Mutational analysis of a minibinder against an immunoglobulin V-set domain

The target is an immunoglobulin V-set domain-containing protein from Percomorphaceae, and the sequence used may be a single domain of it. The site is a patch of strands and adjoining loops, against which a 66-residue minibinder is modelled. All structures and binding effects described here are computational predictions, not experimental findings.

Target sequence: AEVGAVNMTIPNALIRGAVGGEALLSVRYSSFSLDLPVIKWQLQREKAVTVVQSIGTDIIGTLRPEYQDRILVFENGTLLLHNLRLSDDGTYDVEISITDDIFTGEGSITLTVDGRVRNSSV

Starting binder sequence: KKKTKKEKEEEKKKKRRKKLRIKLIMEQLEELADELMDEDIDEEEARTAISQMESYIEELKEVLAQ

Predicted structure:
């Protein structure tokens, strides 16, 4: 059951971004199955906050207002968050499973958002 | 002619995906319900959470109608 059903790799688990910029929370996964992935991204807070859930690229439900028009989920599970805000700072957990598979790949990416992006007075 | 093994397998996958979608929707509704129970929630946050729940319920109706 645990033998290579879903293998996930996170190329860069520490992402830095600036207010107003973009953050690409990249993941890679592989699976024996060609069935659709179930992708869930959550932001770690006192209680986990779901950022987005999808089956393939089909997002389930409506994005929270704070994420409206700022989120893109790629087929490989990668999350693009643009027009960054300080409130986006934190650790994001991702889960990827395949609908006909019992194994779930999991990972975490920490995003640091800096508010002082153009602080260069030379 | 009766259904092939491949066709029977595809039907099982469709039913599993339907059940999965329902499960995921219910998890989101539970999350939103927890937000509504937060003593510090303000009127705008509550209105937003309710609007989100309505969207999920509409999606649930669509799934169950299939």
């Amino acid at each position: 059951a645990e033998v290579g059903a879903v293998n996930m790799t996170i190329p860069n688990a520490l992402i830095r971004g600036a207010v107003g910029g973009e953050a690409l929370l990249s993941v890679r996964y592989s699976s024996f199955s060609l069935d659709l992935p179930v992708i869930k991204w959550q932001l770690q807070r006192e209680k986990a906050v779901t950022v987005v859930q999808s089956i393939g690229t089909d997002i389930i439900g409506t994005l929270r207002p704070e994420y409206q028009d700022r989120i893109l989920v790629f087929e490989n599970g990668t999350l693009l968050l643009h027009n960054l805000r300080l409130s986006d700072d934190g650790t994001y957990d991702v889960e990827i499973s395949i609908t006909d598979d019992i194994f779930t790949g999991e990972g975490s990416i920490t995003l640091t958002v800096d508010g002082r992006v153009r602080n260069s007075s030379v | 002619k009766k259904k092939t093994k491949k066709e029977k397998e595809e039907e099982k996958k469709k039913k599993r995906r339907k059940k999965l979608r329902i499960k995921l929707i219910m998890e989101q509704l539970e999350e939103l319900a927890d937000e509504l129970m937060d003593e510090d929630i303000d009127e705008e946050e509550a209105r937003t959470a309710i609007s989100q729940m309505e969207s999920y319920i509409e999606e649930l109706k669509e799934v169950l109608a299939q």

The site combines hydrophobic residues (V38, I55, I60) with polar ones (T50, Q53, T62) and charged ones (D35, K40, D58, R64, D100). In the starting design, helix 1 of the binder lays L20, R21 and L24 on the hydrophobic residues, while helix 2 follows the target from I60 to P65. Each design is made from, and compared with, the current lead, which is initially the starting design.

In terms of predicted binding, Q28→D with T48→S is a step backward from the current lead. Binder Q28, in helix 1, packs against and hydrogen bonds to target T50, and binder T48, in helix 2, rests on target P65. Both replacements are shorter, and aspartate adds a charge. The variant cannot be placed reliably on the target, so its contacts are unknown and neither mutation can be singled out. Both are dropped.

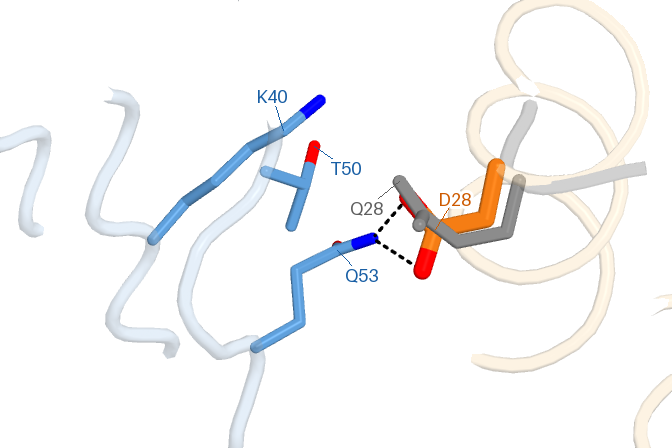
Binder Q28→D is shown near target K40, T50 and Q53, with the old side chain in gray, the new one in orange and target residues in blue. The close-ups each come from a single predicted structure, whose polar contacts are dashed; a bond that most other predictions lack is treated as absent in the text.

For the R16→T design, the computed result is parity with the current lead. The arginine, in helix 1, lies against target D100, whereas the shorter threonine only grazes target T99. The D100 contact appears to contribute little in this pose, and the lead is unchanged.

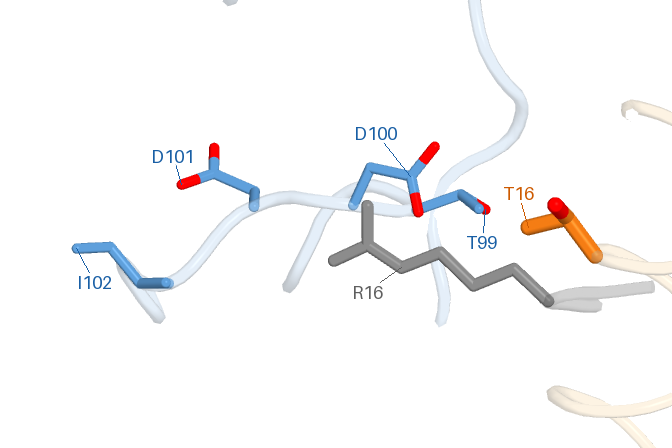
Binder R16→T is shown with target T99, D100, D101 and I102.

The K13→R variant is predicted to keep its affinity. At this helix 1 position, lysine and arginine carry the same charge and both make only marginal contact with target D35. The lead retains K13.

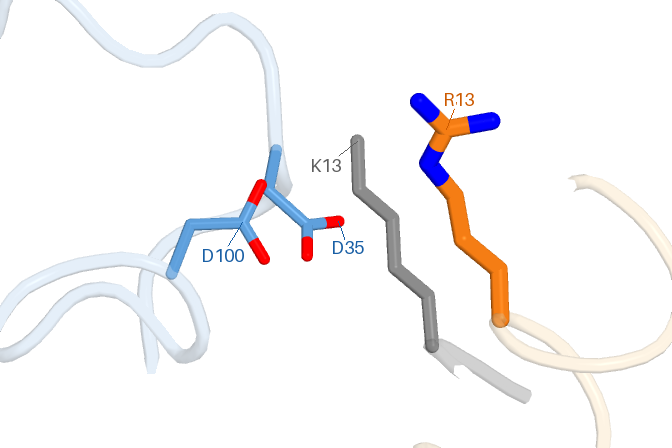
Binder K13→R is shown with target D35 and D100.

In modelled binding, R21→K with E27→Q is neither a gain nor a loss. Both positions lie in helix 1. The lysine preserves packing on target I55 but lacks the arginine's salt bridge to target D58, and the glutamine, like the glutamate before it, just brushes target Q53. The salt bridge seems dispensable here, and neither mutation is kept.

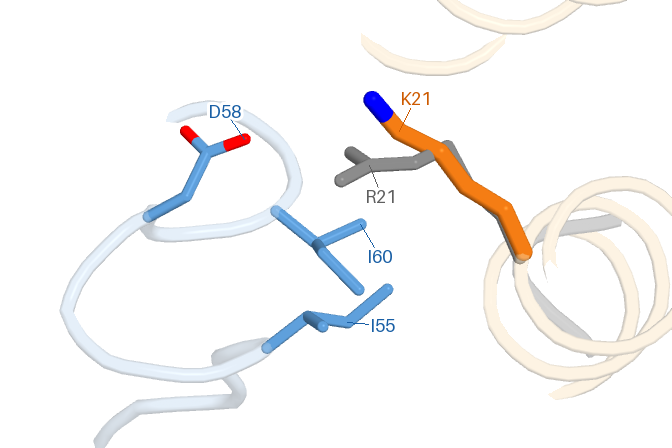
Binder R21→K is shown with target I55, D58 and I60.

When L20→M and I25→S are examined together, predicted binding is level with the current lead. In helix 1, methionine keeps the leucine's contact with target V38 and exchanges target T99 for I55, while position 25 remains at the fringe of target I60. Binder E59 also loses its hydrogen bond to the backbone of target G61. One hydrophobic side chain plausibly stands in for another at position 20, but the pair is not adopted.

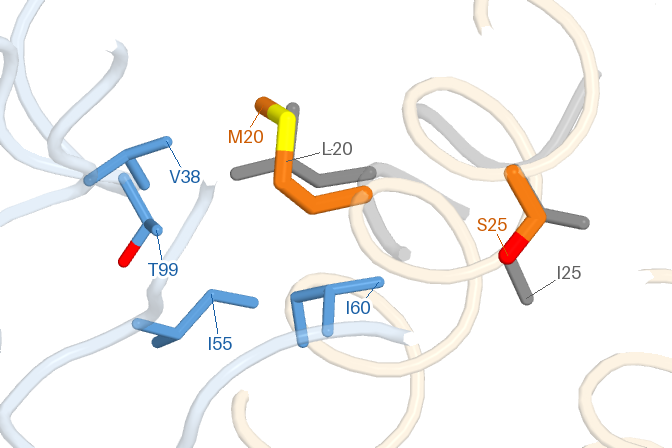
Binder L20→M and I25→S are shown with target V38, I55, I60 and T99.

The variant with R21→K alone is expected to retain its affinity. This time the lysine maintains the salt bridge to target D58 and packs on target I60 in place of I55. Lysine is thus tolerated whether or not the bridge forms, which suggests some latitude at this position. R21 stays in the lead.

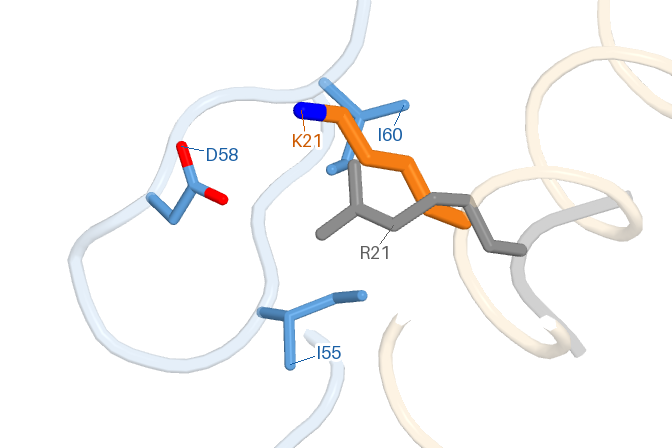
Binder R21→K is shown beside target I55, D58 and I60.

In terms of predicted binding, R16→Y with Q52→V neither improves on the current lead nor falls behind it. The tyrosine trades the contact with target D100 for packing on target T99 and a hydrogen bond to its backbone. In helix 2, valine still packs on target R64 but cannot make the glutamine's hydrogen bonds to the backbone of target T62 and R64. The backbone of binder D34 gains a hydrogen bond to target K47. Gains and losses may cancel, and the design is set aside.

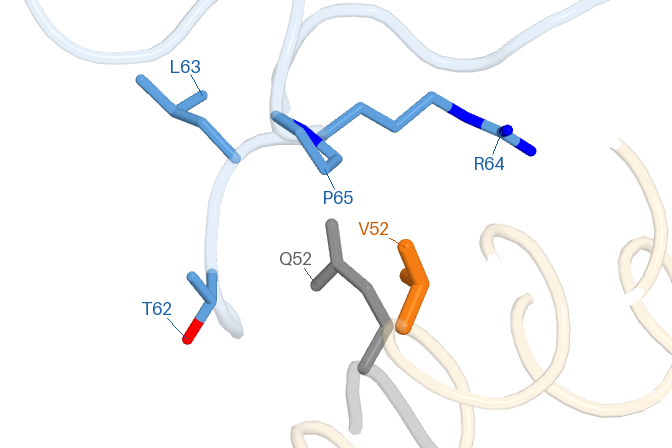
Binder Q52→V is shown with target T62, L63, R64 and P65.

Binding computed for R16→N with E35→M comes out on a par with the current lead. The asparagine leaves target D100 and finds no stable partner. Farther along helix 1, methionine gives up the glutamate's salt bridge to target R64 and only skims that residue and target K47. The contacts do not explain why these losses carry no apparent cost. Neither mutation is carried forward.

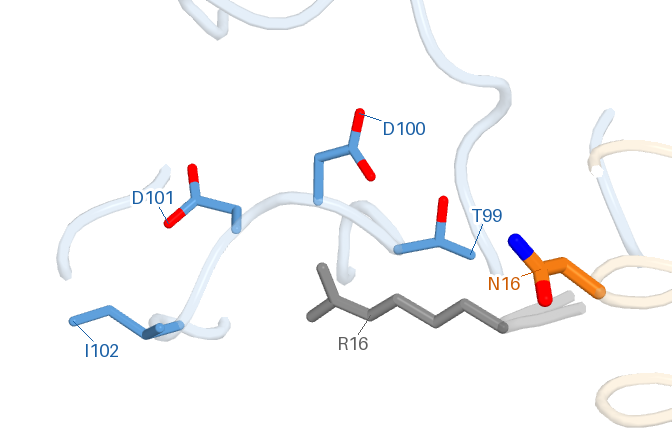
Binder R16→N is shown with target T99, D100, D101 and I102.

The E59→T variant holds its predicted affinity. The glutamate, in helix 2, packs on target I60 and hydrogen bonds to the backbone of target G61, whereas threonine scarcely reaches G61. These interactions appear to be minor, and the lead keeps E59.

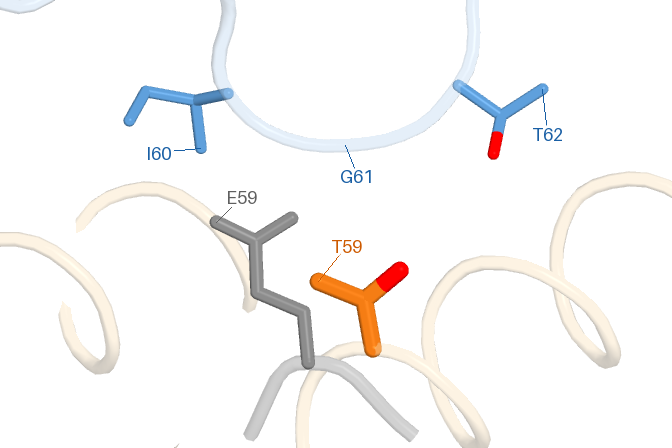
Binder E59→T is shown with target I60, G61 and T62.

For modelled binding, E31→S is neither an advance nor a setback. The glutamate, in helix 1, hydrogen bonds to target T50, and the shorter serine has no persistent contact with the target. An exposed hydrogen bond competes with water, which may be why its removal matters little. E31 is retained.

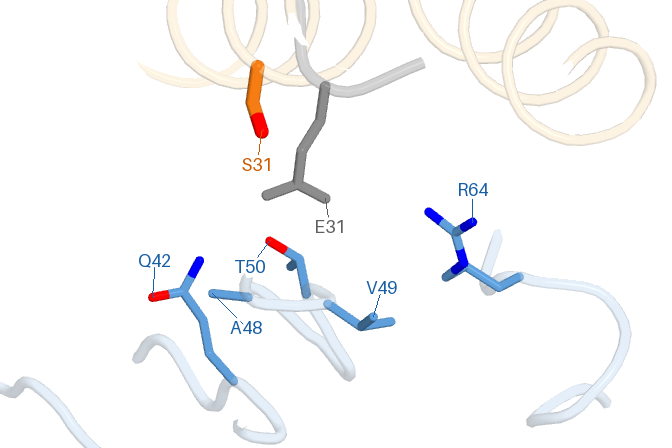
Binder E31→S is shown with target Q42, V49, T50 and R64.

For L24→F with E27→D, the predicted result is a large gain in binding over the current lead. The leucine packs on target Q53, I55 and I60, while the phenylalanine, in a shifted pose, spreads across target T50, Q53, G61 and T62. The aspartate forms a salt bridge with target K40, where the glutamate only brushes Q53. A broader hydrophobic surface and a new charge pair are both plausible sources of the gain, but their shares cannot be separated.

The shift also alters other contacts. Binder R17 takes over the salt bridge to target D58 from binder R21, and binder K23 approaches the like charge of target K40. Binder Q28 stops packing on target T50 and gains a hydrogen bond to target R64, and binder Q52 loses its bond to the backbone of target T62. This design, with both mutations, becomes the current lead.

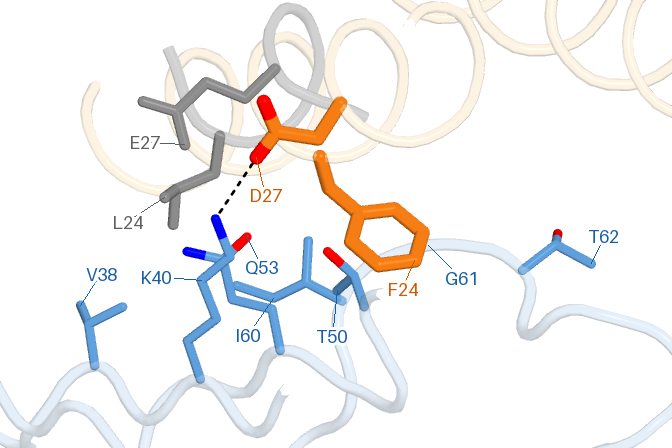
Binder L24→F and E27→D are shown with target V38, K40, T50, Q53, I60, G61 and T62.

The Y56→N variant is predicted to gain affinity. In the current lead this helix 2 tyrosine packs on target T62 and hydrogen bonds to its backbone, and asparagine keeps only the hydrogen bond. The pose moves again: binder F24 leaves target T50 and G61, reaches target V38 and forms a backbone hydrogen bond to target Q53, while binder R17 returns from target D58 to D35. The smaller side chain may let helix 1 settle more favorably. The mutation joins the lead.

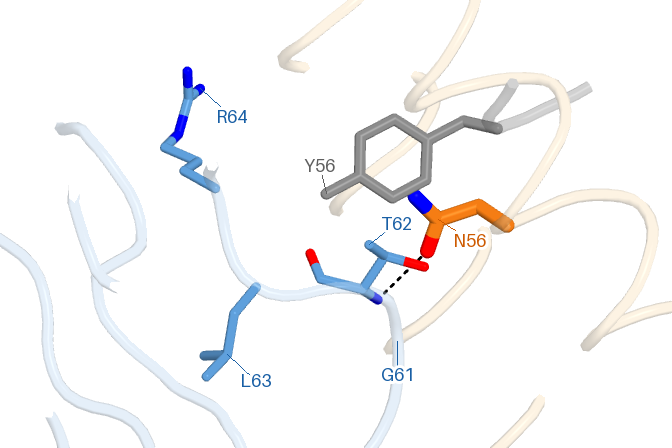
Binder Y56→N is shown with target G61, T62, L63 and R64.

In terms of computed binding, Q52→L is neither a gain nor a loss. The glutamine now packs only on target P65, and leucine extends that contact to target T62 and R64. Extra hydrophobic contact with these polar residues seems to be worth little, and Q52 remains.

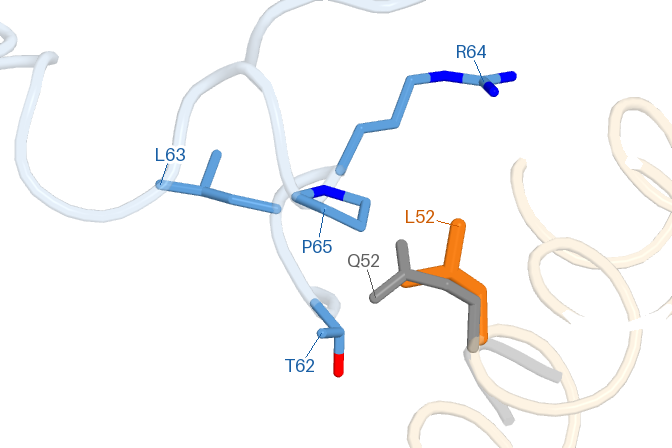
Binder Q52→L is shown with target T62, L63, R64 and P65.

Examination of the E35→Y design gives a large predicted loss of binding relative to the current lead. The salt bridge to target R64 disappears and the tyrosine makes no lasting target contact, although binder I25 gains packing on target I60. Loss of the bridge is not a complete explanation, since methionine here, alongside R16→N, is tolerated in the starting design. The bridge may matter more in the shifted pose, or the bulky ring may be harder to accommodate. The mutation is discarded.

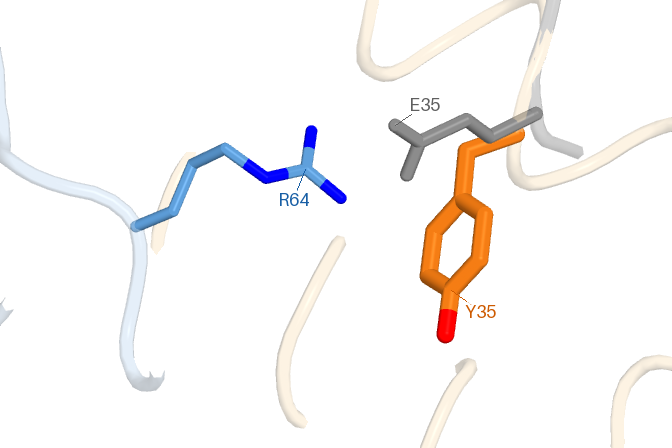
Binder E35→Y is shown with target R64.

The variant combining L20→F and F24→Y is predicted to keep its affinity. Position 20 stays on target V38 and exchanges target T99 for S97. The tyrosine preserves the phenylalanine's packing on target V38, Q53 and I60 and its backbone hydrogen bond to Q53, and adds contact with target K40. Binder R16 gains a salt bridge to target D100, and binder R17 and R21 come to rest on target I55. Why the added contacts bring no benefit is unclear, and the lead stands.

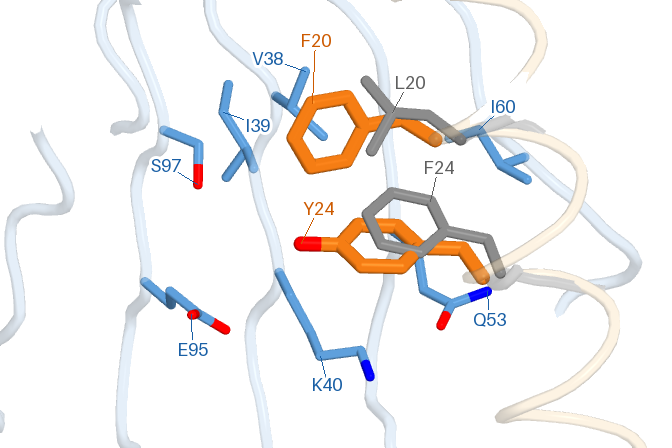
Binder L20→F and F24→Y are shown with target V38, K40, Q53, I60 and S97.

In terms of predicted binding, Q28→L is an improvement over the current lead. In this pose the glutamine makes only glancing contact with target T50, Q53, T62 and R64, whereas leucine packs against T50, Q53 and G61. Nearby, binder F24 gains contact with target K40 and binder I25 with target I60, and farther away binder R16 pairs with target D100. Leucine probably fills a loosely occupied space without the cost of burying a polar group. That reading is compatible with the poorer result for aspartate here, although that design also carries T48→S. Q28→L is kept.

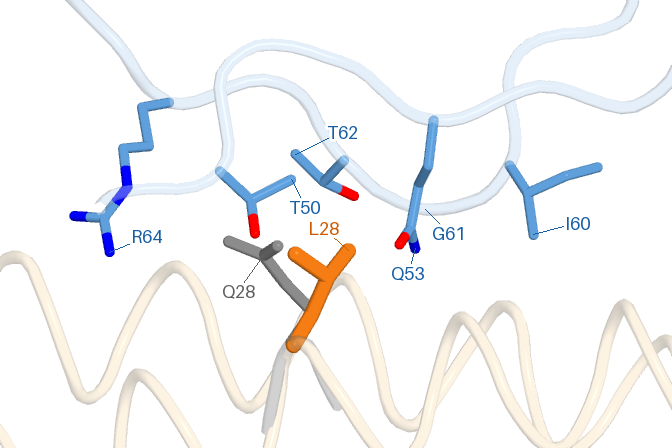
Binder Q28→L is shown with target T50, Q53, I60, G61, T62 and R64.

The best design overall carries L24→F, E27→D, Q28→L and Y56→N. It is predicted to bind far better than the starting design, and its interface is modelled with confidence.

Final binder sequence: KKKTKKEKEEEKKKKRRKKLRIKFIMDLLEELADELMDEDIDEEEARTAISQMESNIEELKEVLAQ

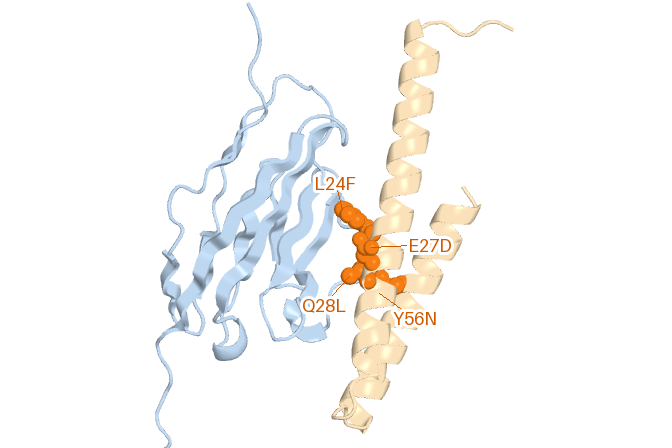
The whole final complex is shown with the target in pale blue, the binder in pale orange and the side chains that differ from the start as orange spheres.

Against this target, the predictions favor a hydrophobic center on helix 1 of the binder. An aromatic ring at position 24 covers target V38, K40, Q53 and I60, a leucine at 28 sits on target T50, Q53 and G61, and a hydrophobic residue at 20 meets target V38. Acidic residues border this center, with binder D27 pairing with target K40, and binder E31 and E35 with target R64. The benefit of F24 and D27 is seen only as a pair. On helix 2, the predictions favor a compact polar residue at 56 that hydrogen bonds to the backbone of target T62.

Binder K13, R16 and R21 complement target D35, D100 and D58, but the substitutions tried at these positions, like those at 31, 52 and 59, change predicted binding little in the designs tested. The predictions argue against tyrosine in place of binder E35, against keeping the large ring at 56 and, less specifically, against aspartate at 28 combined with serine at 48.